# Changing a minibinder against a bacterial ribonuclease P protein

The target is the protein component of bacterial ribonuclease P: MLPKRYKLTKRDGIKSILEEGEMIKTRYFVAKSIPDESGQSRFSILISAKISKKATIRNRLRRQIFEIIRLNIEEILKRGPRKTVILPRTSALSLTYQEIQKELLKTL

The starting design is an 85-residue minibinder: DVYDEAFDKGENSNYIFIAIAALHMAEEYELSDASREAYEALEERLESVLEAGNYDGAVLRSIFDKGWDILEAAEEAAEEEEEEQ

Modelled complex:
């Protein structure tokens, strides 16, 4: 699993990321990010009950996204360290793991 | 759904994102009855404006600000419960 140091806490400047962050939008994911002065990249994943009422489905998607981040962290860090908020769109639920990886890395 | 359709139309995607994000974050807290009522009213308002195709930045920013206020109140309540003294 992704180490805790790579996860944004609820108050780790998420308001600034939302207000000022660079936005990247795809058919499956939307992300906003700003540079992270701490020298490491940190992430938050926002999955609404509206995307699926089933917590097991939402938790599975959250785990898949964190695993992809963990396995690809060196590639992701090529843009430099960033604080990123990730919002999966409903269409992401129809994707396989490999498709999630492909589409997610476009936004990170 | 109405959120995905709003993102596809795209003109004010930044404002759509922040309004949605504030509500999603507040949703993760145990809200007081008053905060729950405010959250549900605000969620209803967001869905209504998006269904109408109203992507006005000022309206969406107002929804973000109010959702953020709900989040902050919930965070304060959680901190008070944790401290006890």
């Amino acid at each position: 699993m992704l180490p805790k140091r790579y996860k944004l806490t609820k108050r780790d400047g998420i308001k600034s990321i939302l207000e000022e962050g660079e936005m990247i939008k795809t058919r499956y994911f939307v992300a906003k990010s700003i540079p992270d002065e701490s020298g490491q990249s940190r992430f938050s994943i926002l999955i609404s009950a509206k995307i699926s009422k089933k917590a097991t489905i939402r938790n599975r998607l959250r785990r898949q996204i964190f695993e992809i981040i963990r396995l690809n962290i060196e590639e992701i860090l090529k843009r430099g360290p960033r604080k990123t908020v990730i919002l999966p769109r409903t269409s992401a639920l129809s994707l396989t793991y490999q498709e999630i990886q492909k589409e997610l890395l476009k936004t990170l | 759904d109405v959120y995905d359709e709003a993102f596809d139309k795209g003109e004010n995607s930044n404002y759509i994102f922040i309004a949605i994000a504030a509500l999603h974050m507040a949703e993760e807290y145990e809200l007081s009855d008053a905060s729950r009522e405010a959250y549900e009213a605000l969620e209803e308002r967001l869905e209504s404006v998006l269904e109408a195709g109203n992507y006005d930045g000022a309206v969406l920013r107002s929804i973000f600000d109010k959702g953020w206020d709900i989040l902050e109140a919930a965070e304060e309540a959680a901190e008070e419960e944790e401290e006890e003294q």

All structures and shifts in binding described here are predicted by computation rather than measured.

Mutant 1. I18V shortens a side chain in the binder's second helix that rests against target L18. The change is predicted to impair binding. V18 still touches target L18, but binder W68 no longer does, and binder S13 loses its hydrogen bond to target K25. Valine may be too small to support the surrounding packing, and the starting sequence remains the working design.

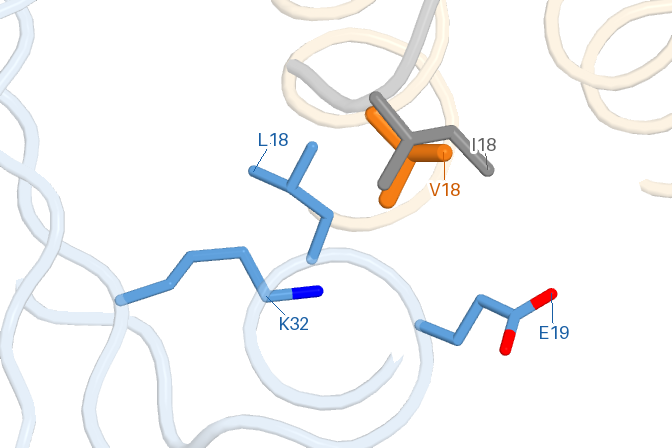
I18V beside target L18, E19 and K32, with the old side chain in gray, the new one in orange and target residues in blue. Only one of the repeated predictions is pictured each time, with dashes for its possible hydrogen bonds; a bond that most other predictions lack is treated as absent in the text.

Mutant 2. D1E lengthens the binder's first residue, which hydrogen-bonds to target T90, while E75L replaces a fourth-helix glutamate lying against target R11. Together they are predicted to make the design bind worse. E1 only grazes target T90, and L75 lies against target K10 instead of R11. Losing either the hydrogen bond or an acid beside these basic residues could be responsible.

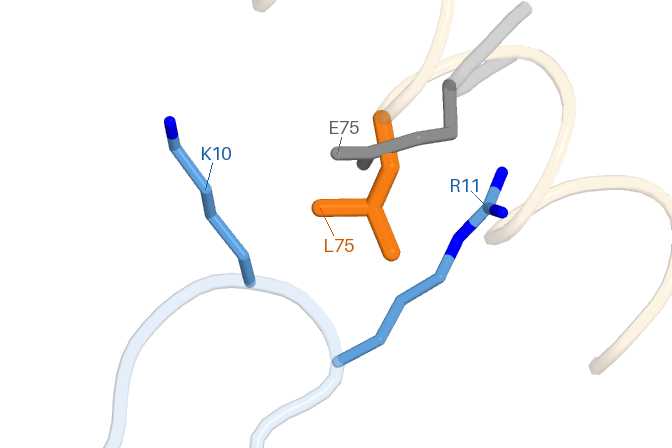
E75L with target K10 and R11.

Mutant 3. W68F shrinks a fourth-helix ring that covers target I14, K15 and L18. This form of the binder is expected to grip less tightly. F68 keeps target K15 and L18 but misses I14, suggesting that this stretch of target helix needs the breadth of tryptophan.

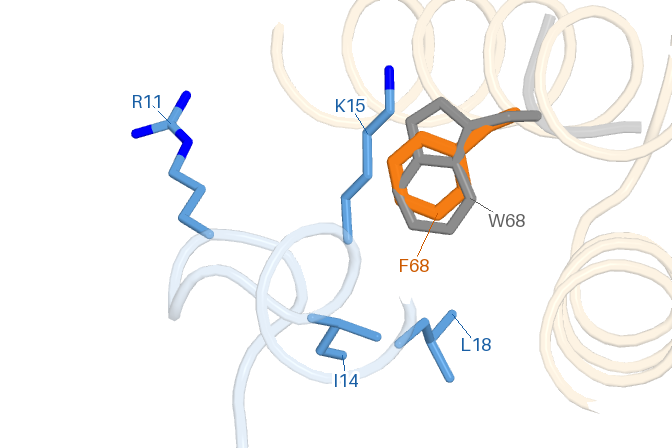
W68F with target R11, I14, K15 and L18.

Mutant 4. D4Q and F7W alter the first helix. Binder D4 forms a salt bridge with target R89 and hydrogen bonds with R89 and T90, while binder F7 sits against target K25, V30 and R89. Against the working design, modelled binding is far weaker. W7 keeps the old ring's partners, but Q4 hardly reaches target R89, and the second helix loses some packing on target M23, V85 and L87. The missing charge and the bulkier ring may both contribute.

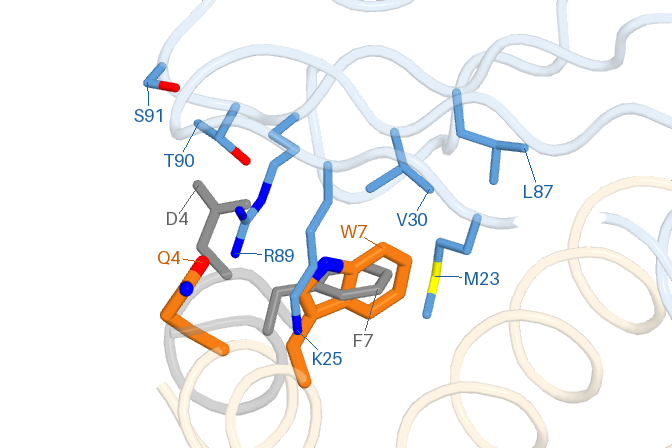
F7W and D4Q among target M23, K25, V30, L87, R89 and T90.

Mutant 5. F7Y adds a hydroxyl to that same ring, and D8E lengthens another first-helix acid paired with target R89. Predicted affinity falls below that of the working design. Y7 preserves the ring's contacts, but E8 loses the salt bridge, and binder D4 gives up hydrogen bonds to target R89 and T90. The shorter aspartate may place its charge better, though the two changes cannot be separated.

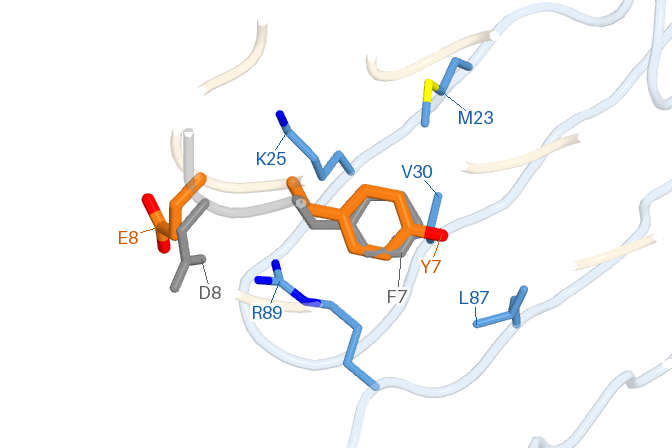
F7Y and D8E with target M23, K25, V30, L87 and R89.

Mutant 6. E72K reverses the charge of a fourth-helix residue that has no lasting contact with the target. It makes essentially no difference to predicted binding and is not kept. K72 finds no steady partner either, which likely explains the tolerance. Binder D4 lets go of target T90 here too, so that loss alone need not be costly.

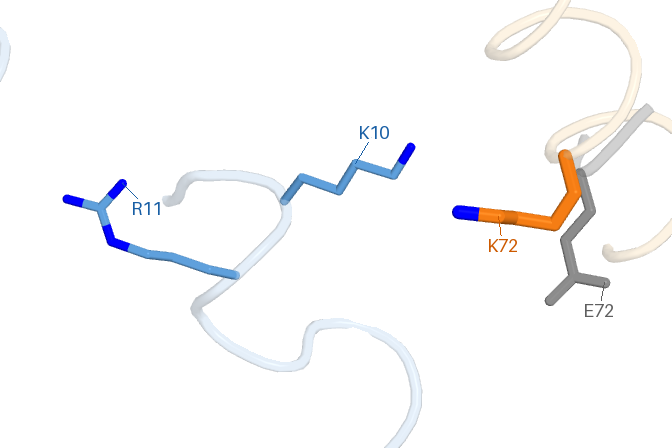
E72K with target K10 and R11.

Mutant 7. F17Y changes a second-helix ring nestled among target L18, M23, V30, A31, K32, V85 and L87, and F64I replaces a fourth-helix ring lying on target K15 and E19. The pair is predicted to make the design bind far worse. The binder can no longer be placed reliably, so its new contacts are unknown. Burying a hydroxyl in a mostly hydrophobic pocket is a plausible cause, but the loss of F64 may matter too.

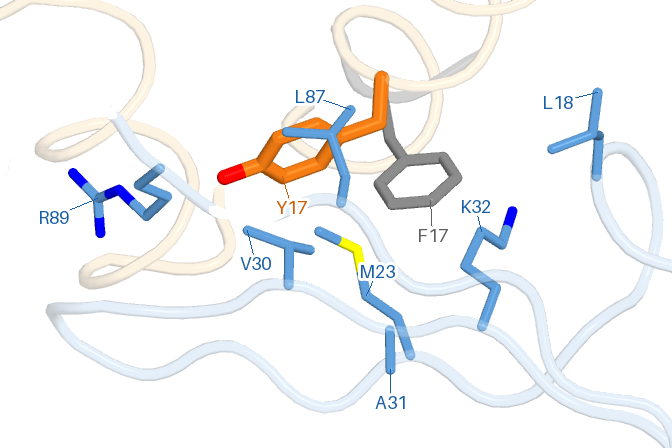
F17Y laid onto the earlier design's pose, with target L18, M23, V30, A31, K32 and L87.

Mutant 8. R61A removes the fourth-helix arginine that forms a salt bridge with target E19, and W68Y swaps the ring over target I14, K15 and L18. This form is expected to hold the target far less tightly. Again, no dependable model of the complex emerges. The result fits the earlier cost of a smaller ring at binder position 68, perhaps compounded by the missing charge pair.

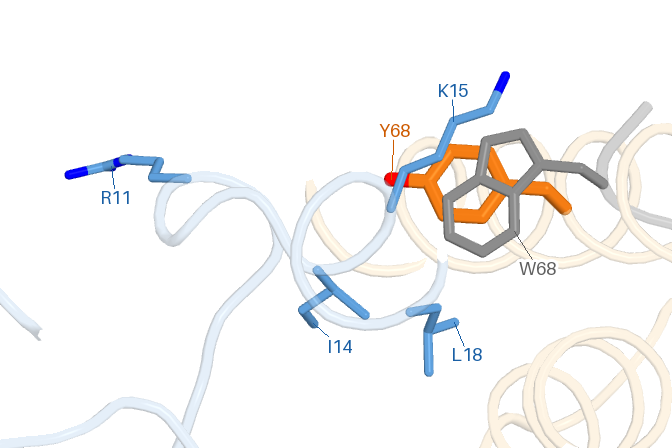
W68Y with target R11, I14, K15 and L18.

Mutant 9. D4N neutralizes the acid that holds target R89 and T90, while S13W enlarges a second-helix serine that touches target M23 and hydrogen-bonds to K25. Computed binding is weaker than for the working design. N4 keeps a hydrogen bond to target R89 without the salt bridge, and W13 touches only target M23. Each change sacrifices a polar interaction, so either could explain the decline.

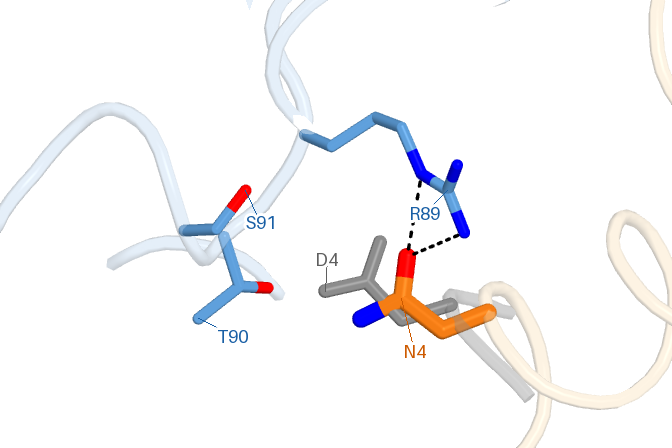
D4N with target R89, T90 and S91.

Mutant 10. E75N puts a shorter, neutral residue in place of the glutamate beside target R11. Predicted affinity is diminished. N75 shifts to target K10, just as leucine did in mutant 2. Both mutants lacking this acid fare worse, which suggests that the target's basic loop prefers a negative charge nearby.

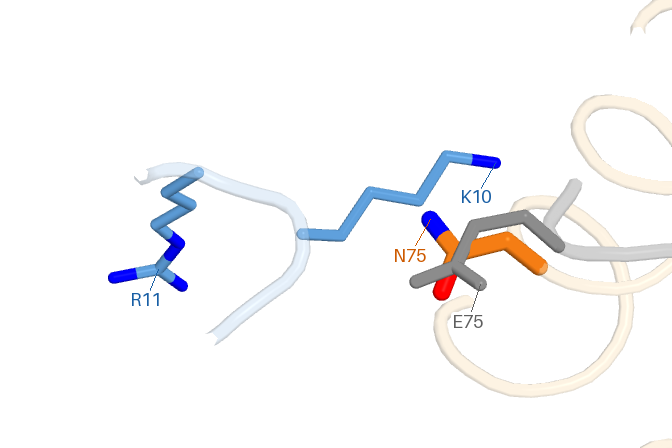
E75N with target K10 and R11.

Mutant 11. I18M gives the binder a longer, unbranched side chain where isoleucine meets target L18. The change is predicted to improve binding. M18 keeps that contact and extends to target E19, while binder E47 gains packing against target K50. Since the shorter valine did worse, reach seems to be what counts here. I18M joins the working design.

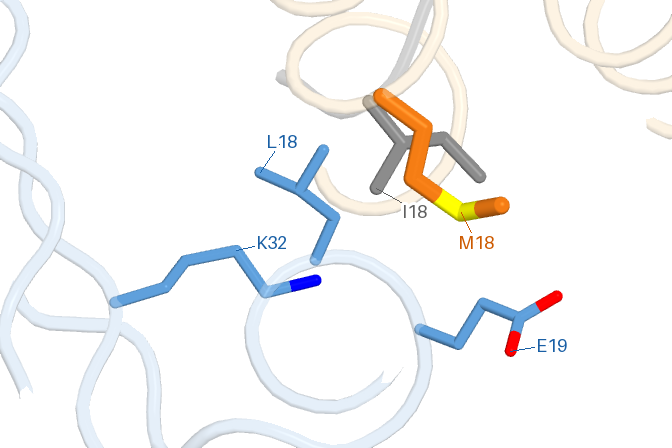
I18M with target L18, E19 and K32.

Mutant 12. D1N neutralizes the residue hydrogen-bonded to target T90, and H24Y enlarges a second-helix ring resting on target L46 and S48. Together they are predicted to make the design bind better. N1 keeps the hydrogen bond, Y24 adds target L87 to its partners, and binder E27 now touches and hydrogen-bonds to target S48. Fuller coverage of the target's hydrophobic strands is a likely reason, although neither change is tested alone. Both are carried forward with I18M.

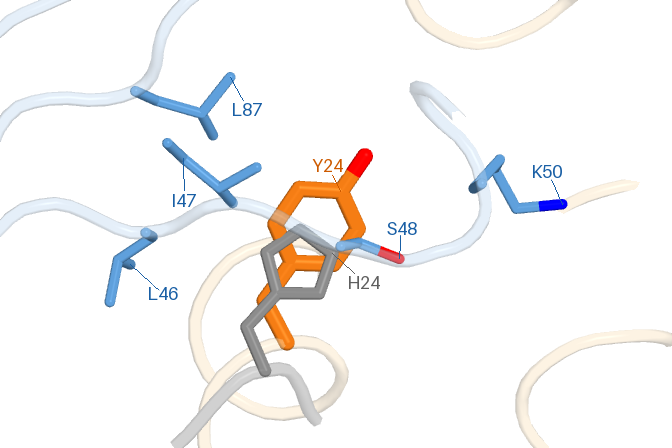
H24Y with target L46, I47, S48, K50 and L87.

Mutant 13. Y3W enlarges a first-helix ring that leans on target K50, and E43D shortens a third-helix acid salt-bridged to the same lysine. This form is expected to grip less tightly than the working design. Both interactions survive, but hydrogen bonds disappear between binder D4 and target T90, and between binder E27 and the backbone of target A49. The new shapes may unsettle their neighbors.

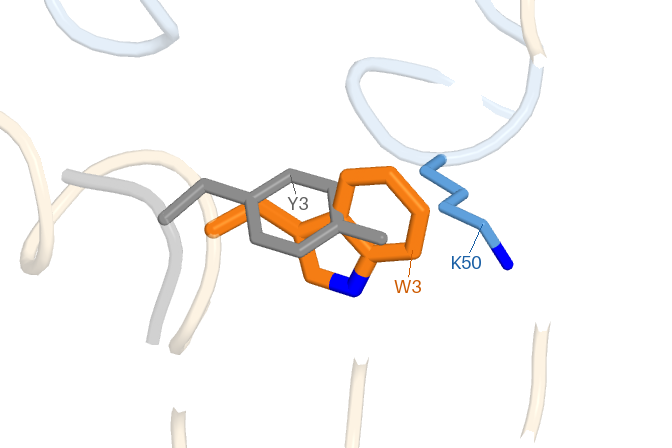
Y3W with target K50.

Mutant 14. F17W enlarges the ring in the target's hydrophobic pocket, while I20V trims a nearby side chain that touches target L87. Compared with the working design, predicted binding is far weaker. W17 lacks phenylalanine's contacts with target M23 and A31, and V20 scarcely reaches target L87. Binder F7 and S13 also come away from target M23. Tryptophan may fit the pocket poorly, with valine leaving a gap beside it.

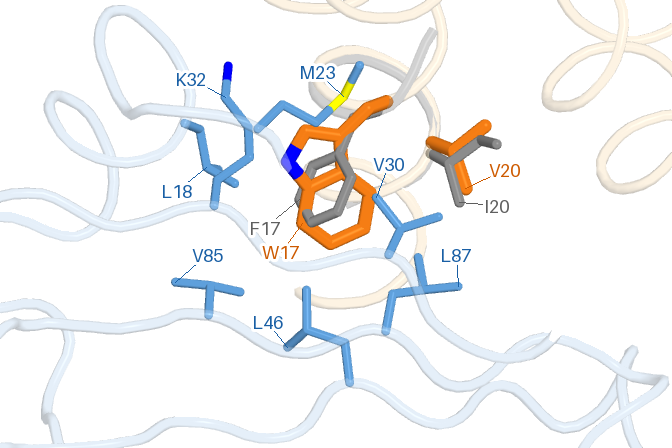
F17W and I20V among target L18, M23, V30, K32, L46, V85 and L87.

Mutant 15. Y3W now comes alone, replacing the tyrosine against target K50. Computed affinity drops. W3 still lies on that lysine, but despite some new packing elsewhere, binder D4 again loses its hydrogen bond to target T90, and binder I20 leaves target L87. The larger ring is unfavorable even without E43D, possibly because it shifts how the first helix sits.

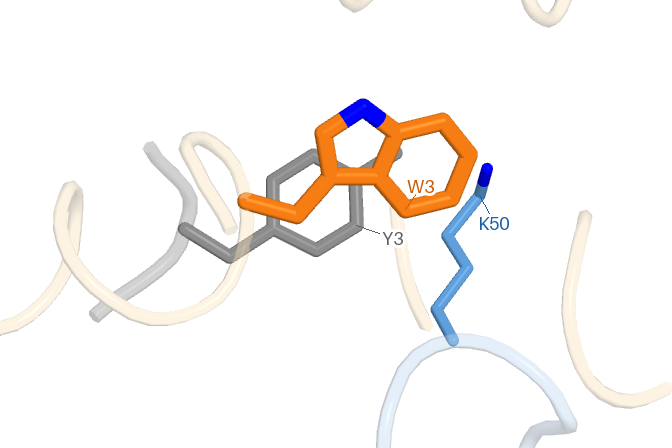
Y3W beside target K50.

Mutant 16. E44D in the third helix and K66Q in the fourth alter residues with no stable partner on the target. The pair is expected to leave binding about the same. Neither new residue engages the target, so these positions appear to lie outside the interface. The working design stays as it is.

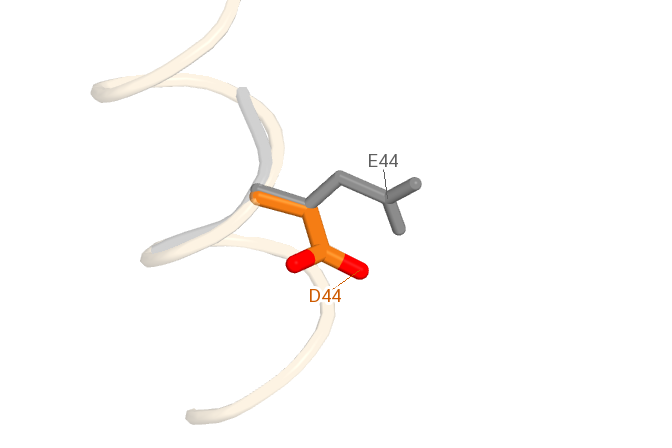
E44D, with no target residue near enough to draw.

Mutant 17. Y3W, at the ring on target K50, is paired with S13L, at the serine that touches target M23 and hydrogen-bonds to K25. The design is predicted to bind about as well as before. W3 stays on target K50, L13 keeps only target M23, and binder N1 gains a hydrogen bond to the backbone of target K50. Because Y3W alone did worse, leucine seems to offset its cost, perhaps by suiting the nonpolar methionine. Neither change is kept.

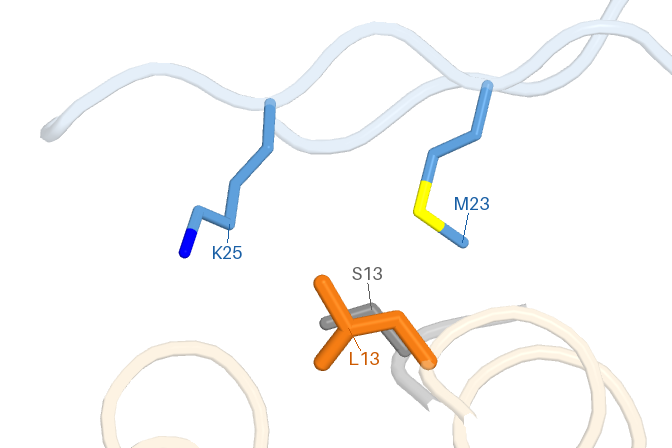
S13L with target M23 and K25.

Mutant 18. S13I replaces that same serine, and N14W enlarges its neighbor, which only brushes target G21, M23 and K32. This form is expected to hold the target less tightly. I13 touches target M23 and K25 without the hydrogen bond, while W14 spreads over target E19, E20, M23 and K32 and hydrogen-bonds to G21 and K32. Meanwhile, binder F7 loses its packing on target K25, and binder W68 leaves target L18. The added contacts may come at the expense of more valuable ones.

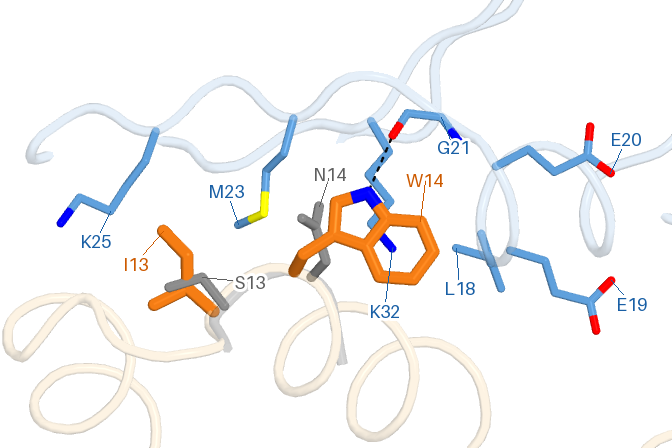
N14W and S13I with target L18, E19, E20, G21, M23, K25 and K32.

The best design overall is mutant 12, which carries D1N, I18M and H24Y. It is predicted to bind far better than the start, and its interface is modelled with confidence.

Its sequence is: NVYDEAFDKGENSNYIFMAIAALYMAEEYELSDASREAYEALEERLESVLEAGNYDGAVLRSIFDKGWDILEAAEEAAEEEEEEQ

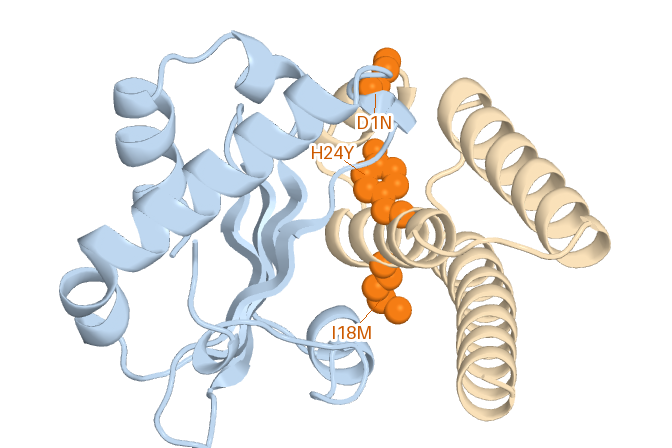
The final complex, with the target in pale blue, the binder in pale orange and the side chains changed by D1N, I18M and H24Y as orange spheres.

The predictions favor a binder whose second helix fits closely over the target's hydrophobic surface. Phenylalanine at binder position 17 fills the central pocket, isoleucine at 20 meets target L87, and methionine at 18 reaches across target L18 and E19. Tyrosine at 24, favored together with asparagine at 1, extends the coverage from target L46 to L87. On the flanks, binder F7 lies over target M23, K25 and V30, and a broad tryptophan at 68 covers target I14, K15 and L18.

Around that core, they favor complementary charges: binder D4 and D8 for target R89, binder E43 and E47 for target K50, binder E75 near target K10 and R11, and binder R61 for target E19. Much of this evidence comes from paired changes or from contacts alone, so each residue's share is uncertain.

They weigh against shrinking binder position 18 or 68, neutralizing 4 or 75, and placing tryptophan at 3 on its own. Mutants with tyrosine or tryptophan at 7 or 17, or tryptophan at 13 or 14, also fare worse, though always alongside another change. Extra bulk appears useful only where it reaches more of the target while leaving the main contacts in place.